Student: How does a binder grip a helical surface made mostly of leucine, isoleucine and valine while also satisfying the few charges scattered across it? That is the problem at this site on a DoxX-like protein from Mycobacteriales.

The target is: MTVVGKRRGKKVAAVEKVVAGVASKNPTVIAVKTADSVLPRIIGFGIAGTGVAHFVRPELFESITKPAFPENTREWIYANGATETVIGLAIANRPTRLFGLVGLVGYVGFLGSRIASA

The starting minibinder, of 64 residues, is: LEELLSNIVKLLTTDDPTEKAKYYIATQAAAVKVVVENDDDGDGAAIKKALAETAQSRIERLLN

Backbone model:
Amino acid sequence: MTVVGKRRGKKVAAVEKVVAGVASKNPTVIAVKTADSVLPRIIGFGIAGTGVAHFVRPELFESITKPAFPENTREWIYANGATETVIGLAIANRPTRLFGLVGLVGYVGFLGSRIASA
Amino acid sequence: LEELLSNIVKLLTTDDPTEKAKYYIATQAAAVKVVVENDDDGDGAAIKKALAETAQSRIERLLN
């Protein structure tokens, strides 16, 4: 074990190399590596999920939408939901991620401008 | 990441509708920064950096 402990440290580094190689060959791990980071994809789908939630449970979004859109609030809930869904899916998808980021910044600026005017 | 999580917590714990709306927006702006920081694709690095800075400016303006 003492010699194995030194070799175990070396083997741990070698195993990390092999795990990285195996990870790039496994479909799930390959998808994570080819998408760069899991976090942008999680955030993109999170935003898209929030967007879809506008259509499933619009009553949940009335309190946060009304300050920016006091008239036709329900219509704005649906418009914002569609916008967030498209943006979220674009961010989750690597080829369209930059487009989604541009859209999200614009969306945030628009909403922020509405809140500041209220 | 920590800013995003902080804004989510504030969104969930704030009862005032206007403040909730501000944190909802701040959460999405923070998400821009997290995506940019964790996207190691070099394509469009300058644009991504500008987007992160714009999002940060929106958070600061919104939350004062």

Tutor: Nonpolar side chains generally need a close fit, and buried polar groups need partners. Each step mutates the working design, the best binder so far. All the structures and outcomes here are predicted, and none is measured.

Student: The binder's V32 rests on target L104 and V105. What does V32->Y do?

Tutor: Predicted affinity is lower, and no reliable pose emerges. The ring is probably too bulky for that spot.

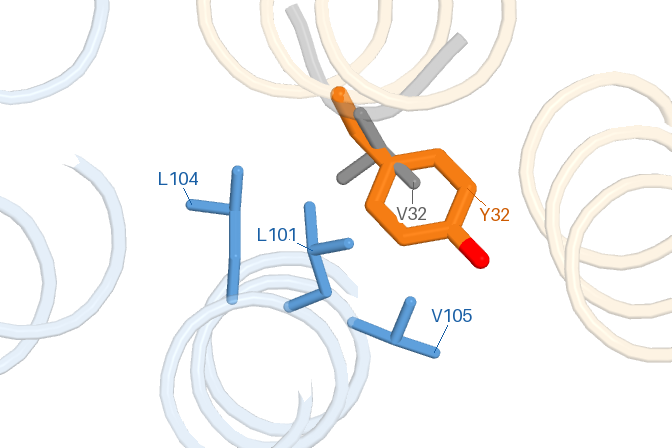
V32->Y near target L101, L104 and V105, with the old side chain gray, the new one orange and target residues blue. In every panel, a dashed line is a polar contact in that particular model; the text counts only contacts that most of the models share.

Student: And V34->T + D40->P? V34 touches target L39 and I43, while D40 lies near the like-charged target D36.

Tutor: Predicted affinity is about unchanged, so neither is kept. Threonine, shaped like valine, retains both contacts. Proline removes the charge pairing, but binder K48 loses target L98.

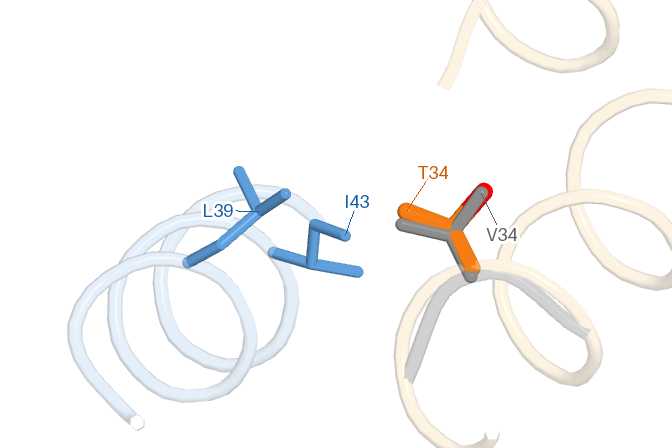
V34->T beside target L39 and I43.

Student: What about K20->I + V34->F, where K20 lies against target I64?

Tutor: Predicted affinity is far lower, with no dependable pose. Phenylalanine may crowd target L39 and I43, though either mutation could be responsible.

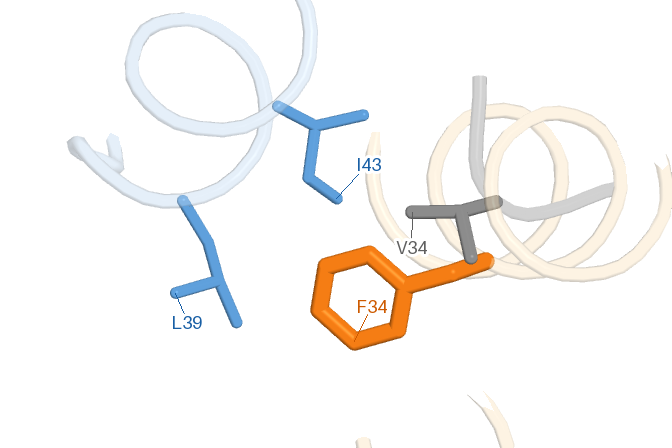
V34->F beside target L39 and I43.

Student: V35 nestles among target P40, I43, I91, R97 and L101, and binder D41 grazes target R94. How does V35->N + D41->E fare?

Tutor: It has lower predicted affinity and cannot be placed confidently. A polar amide plausibly suits that largely greasy pocket poorly.

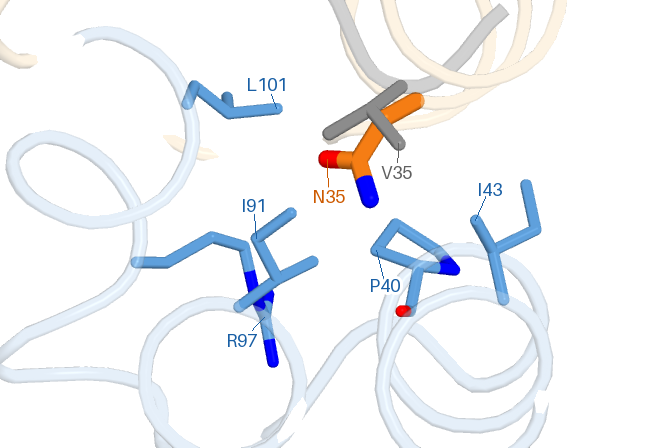
V35->N among target P40, I43, I91, R97 and L101.

Student: Take Q28->V + V35->M + L62->V. Besides that pocket, it involves Q28, which hydrogen-bonds to target E84 and touches L104 and Y107, and binder L62, which meets target I115.

Tutor: Predicted affinity is much lower, and the pose is uncertain. Valine cannot supply the hydrogen bond and methionine may overfill the pocket, but the effects cannot be separated.

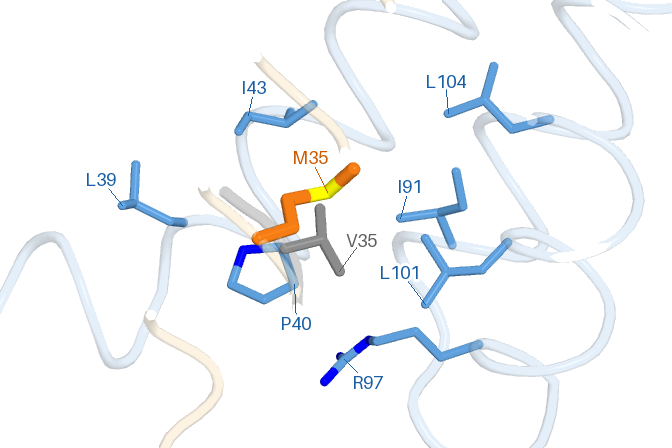
V35->M with target P40, I43, I91, R97 and L101.

Student: Y24 also hydrogen-bonds to target E84, and leans on target T50 and I64. What follows from Y24->A + L62->V?

Tutor: Far lower predicted affinity, without a trustworthy pose. Losing both ring and hydroxyl is a likely cause, although L62->V may contribute.

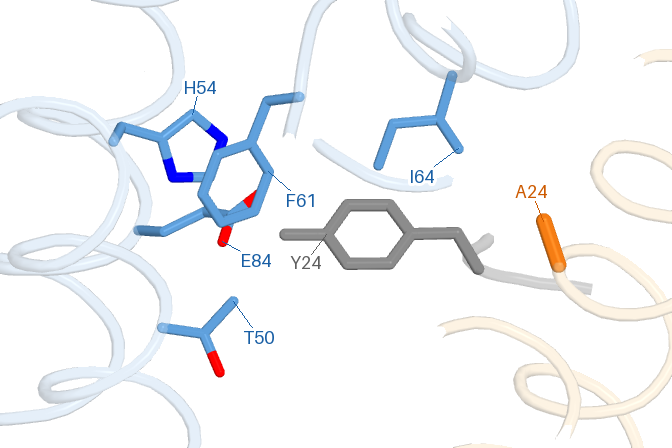
Y24->A, laid onto the earlier pose, near target T50, I64 and E84.

Student: What of A29->G + D40->P + R58->M? A29 and R58 both contact target V108, R58 also meets target G109, and D40 still neighbors target D36.

Tutor: Predicted affinity is higher, and all three enter the working design. M58 keeps arginine's contacts and adds target V105, G29 only brushes V108, and P40 has no steady contact. Methionine may suit this nonpolar patch better, and charge repulsion may ease, but no mutation is isolated.

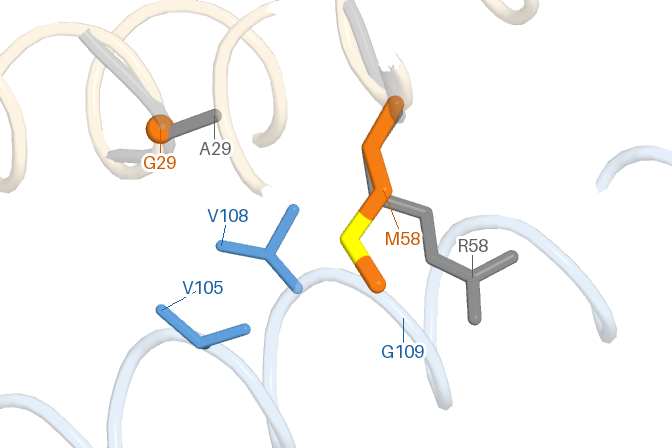
R58->M and A29->G against target V105, V108 and G109.

Student: Then Y24->L + G29->V, replacing the tyrosine bonded to target E84 and the glycine beside target V108?

Tutor: That leaves predicted affinity far lower. L24 keeps only target I64, and V29 still scarcely reaches V108. Binder A21, K22 and I25 each lose a contact, suggesting that the second helix sits less snugly.

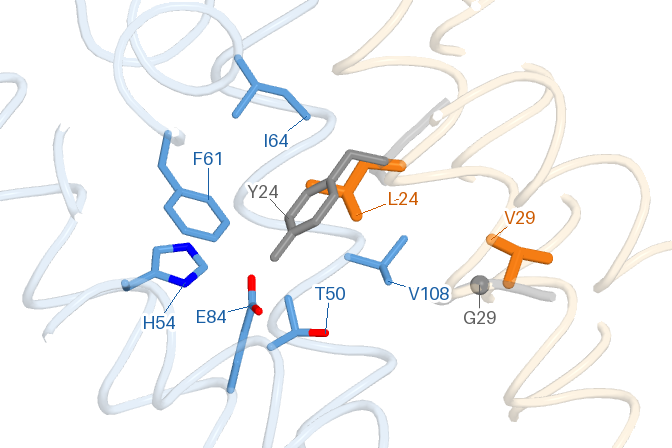
Y24->L and G29->V with target T50, I64, E84 and V108.

Student: How about Y24->F + V32->I + V36->Y? Y24 and V32 have their original partners, and V36 skims target L101.

Tutor: Predicted affinity comes out lower. F24 preserves the packing but lacks the bond to target E84, I32 adds target L101, and Y36 makes no lasting contact. The hydroxyl probably matters, though the other mutations cloud that reading.

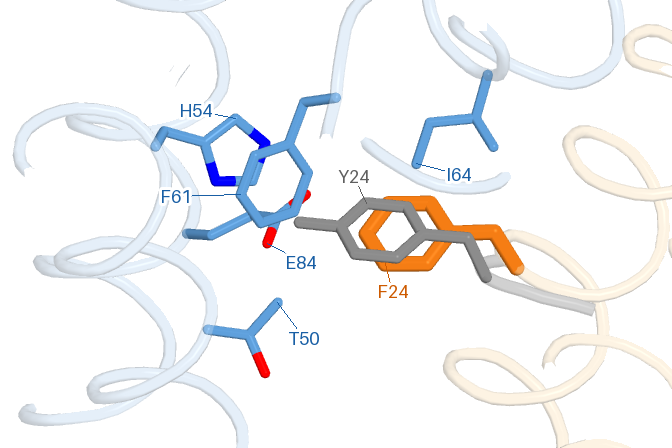
Y24->F near target T50, I64 and E84.

Student: Neither K33 nor S57 of the binder steadily touches the target. What happens with K33->V + S57->R?

Tutor: The pair gives higher predicted affinity and is carried forward. The new residues make no steady contact either, so contacts do not explain the gain.

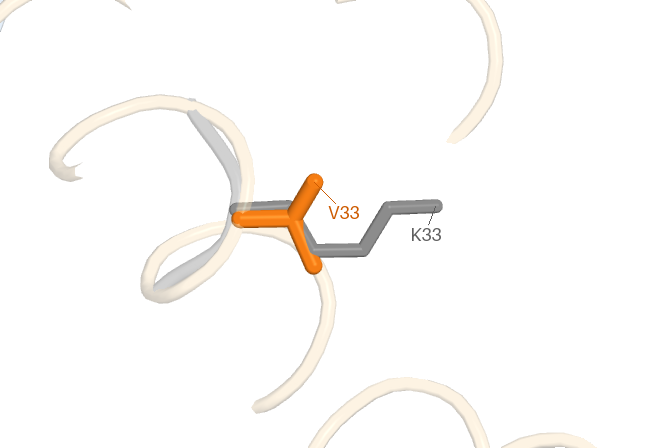
K33->V, with no target residue close enough to draw.

Student: And E53->D, at a third-helix position that also lacks a steady target partner?

Tutor: Predicted affinity stays roughly level. D53 finds no partner either, and the working design keeps E53.

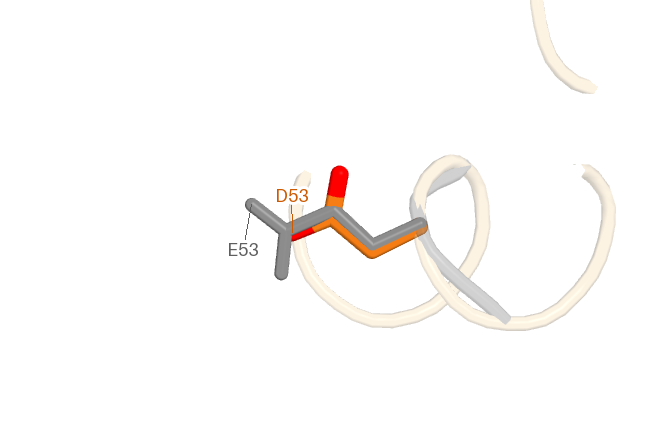
E53->D, with no target residue within drawing range.

Student: K48 now just grazes target L98 and L101, while binder A55 has no stable contact. What does K48->R + A55->Q bring?

Tutor: Much lower predicted affinity. R48 settles on those leucines and Q55 reaches target V105 and V108, but binder T54 and M58 lose V105, and Q28 loses target Y107. The added bulk seems to displace existing packing.

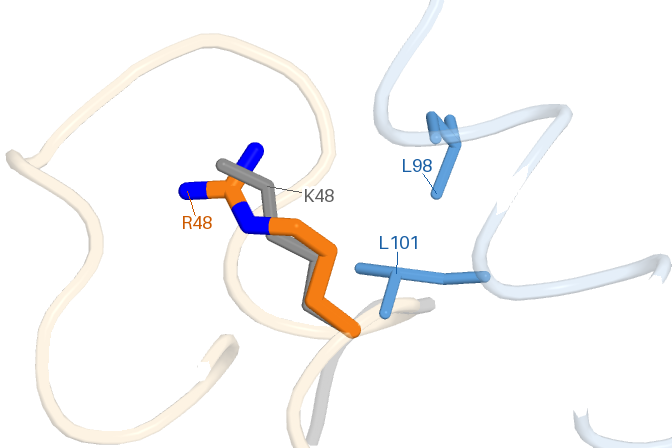
K48->R beside target L98 and L101.

Student: I25 sits on target V108 and L111. What about I25->L + A55->L?

Tutor: Again predicted affinity is far lower. L25 keeps both partners and L55 meets target V105 and V108. However, binder Q28 loses target Y107, V32 loses target V105, and D39 loses a salt bridge to target R94. Both larger residues at 55 accompany lost contacts, so they may act as wedges.

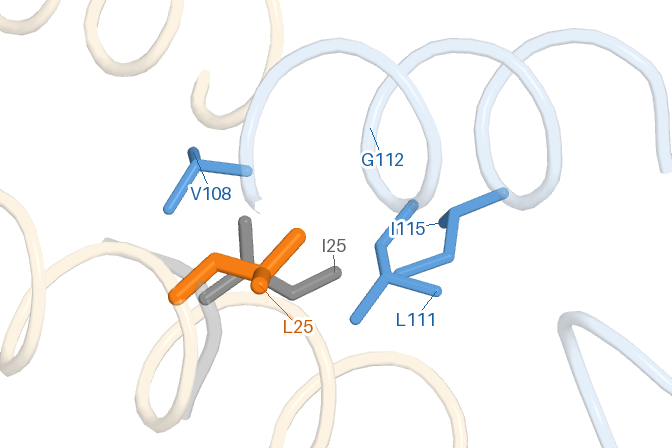
I25->L near target V108, L111 and I115.

Student: The working design's D39 pairs with target R94 and R97. How does I25->E + D39->G turn out?

Tutor: Predicted affinity is much lower, with no convincing pose. Putting a carboxylate against nonpolar residues and removing the salt bridges could each be costly.

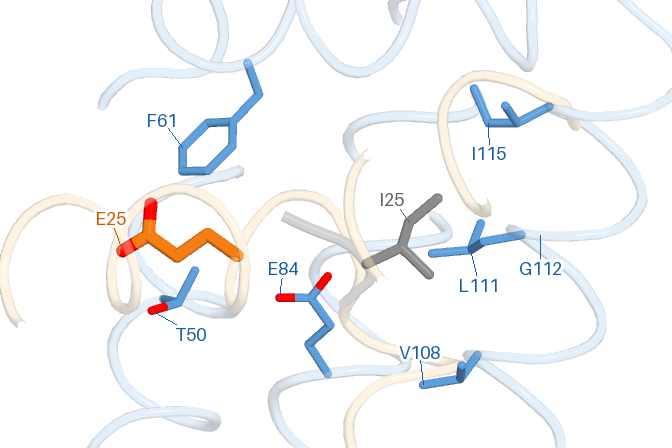
I25->E, laid onto the earlier pose, near target E84, V108, L111 and I115.

Student: And G29->S + K48->L? G29 lightly touches target V108, as K48 does target L98 and L101.

Tutor: The result is far lower predicted affinity. S29 remains marginal, while L48 takes up target L101 and V102. Binder L51 loses those same partners and T54 loses target V105, so the new leucine apparently competes with its neighbors.

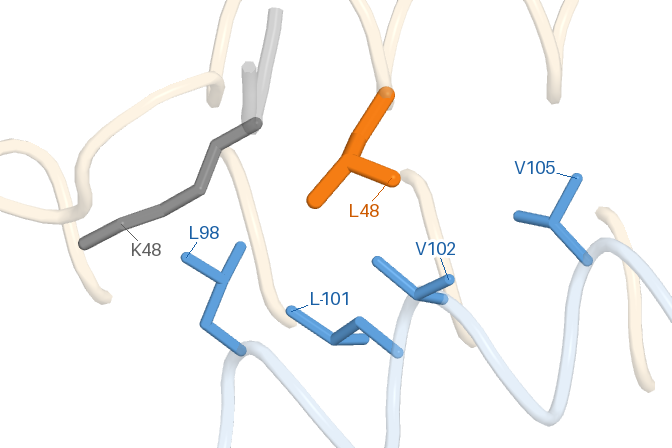
K48->L among target L98, L101, V102 and V105.

Student: I47 hardly reaches target L98. What does I47->L change?

Tutor: Predicted affinity is higher, and L47 is kept. It now rests against L98. Since the two side chains are isomers, the benefit probably comes from shape, with leucine branching farther from the backbone.

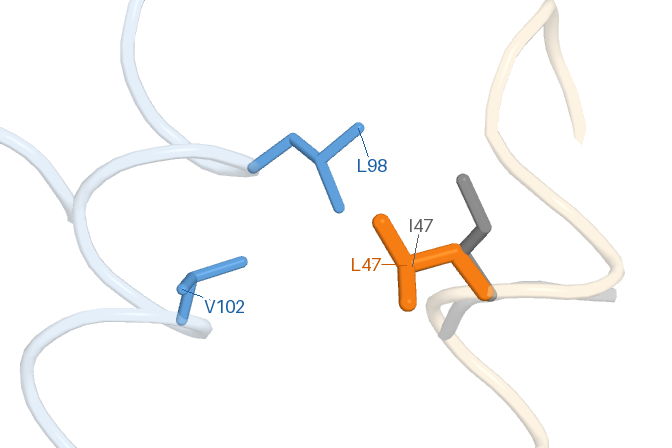
I47->L beside target L98 and V102.

Student: Consider V34->T + M58->Q. V34 contacts target L39 and I43, and M58 covers target V105, V108 and G109.

Tutor: Both join the working design, as predicted affinity is higher. T34 holds valine's contacts, and binder L4 gains target I43. Q58 touches V108 and hydrogen-bonds to the backbone of V105. That bond may be the benefit, since even a greasy helix offers polar backbone atoms, but threonine could contribute too.

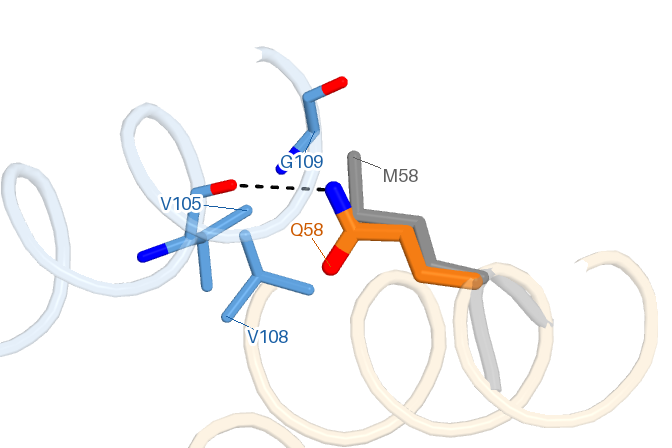
M58->Q against target V105, V108 and G109.

Student: In the binder's first helix, N7 and L11 lack steady target contacts. What comes of N7->L + L11->Y?

Tutor: Higher predicted affinity, so both stay. Y11 reaches target I64, while L7 remains without a partner. Binder T18 gains target I115, and Y24 gains target F61. The larger ring plausibly extends the interface.

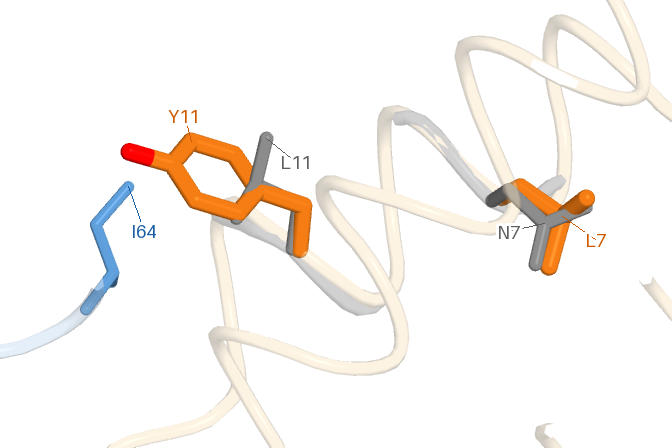
L11->Y and N7->L, with target I64.

Student: Y11 and K20 both lie on target I64, and binder D43 brushes target L98. What about Y11->F + K20->L + D43->G?

Tutor: Predicted affinity is far lower. L20 keeps I64, but F11 nearly lets go and G43 has no steady contact. Binder P17, T18 and Y24 lose target S63, I115 and F61, respectively. That end of the interface appears to loosen, with no single mutation clearly responsible.

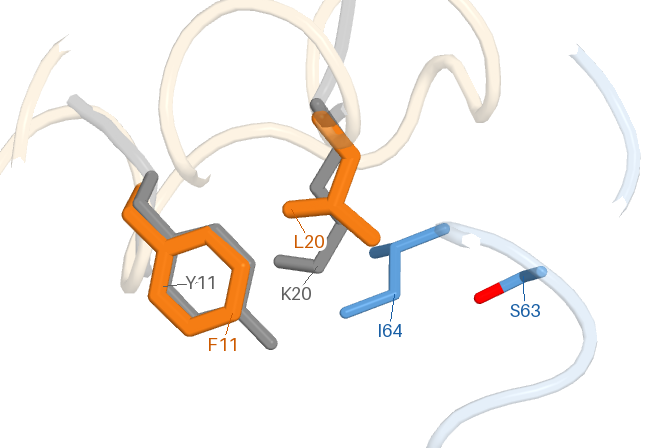
K20->L and Y11->F near target S63 and I64.

Student: Which design is best overall?

Tutor: The working design carrying N7->L + L11->Y + A29->G + K33->V + V34->T + D40->P + I47->L + S57->R + R58->Q. Its predicted affinity is far higher than the starting binder's, and its interface is modelled with confidence.

Its sequence is: LEELLSLIVKYLTTDDPTEKAKYYIATQGAAVVTVVENDPDGDGAALKKALAETAQRQIERLLN

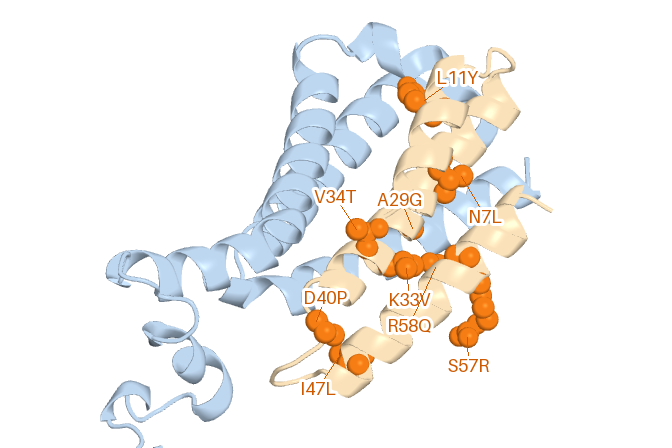
The final complex, with the target pale blue, the binder pale orange and side chains that differ from the start as orange spheres.

Student: So what does this target want from a binder?

Tutor: The predictions favor closely fitted nonpolar packing with a few polar anchors. On the binder's second helix, Y24 and Q28 hydrogen-bond to target E84, while aliphatic I25, V32 and V35 cover the greasy surface. In the following loop, acidic D39 pairs with target R94 and R97.

Around that core, they favor leucines at binder positions 47 and 51, a backbone-bonding glutamine at 58, tyrosine at 11, and small residues at 29, 34 and 55. They disfavor a tyrosine at 32 and, judging from combined mutations, polar replacements at 25 or 35, loss of the polar anchors, and new packing at 48 or 55 that comes at the expense of neighboring contacts.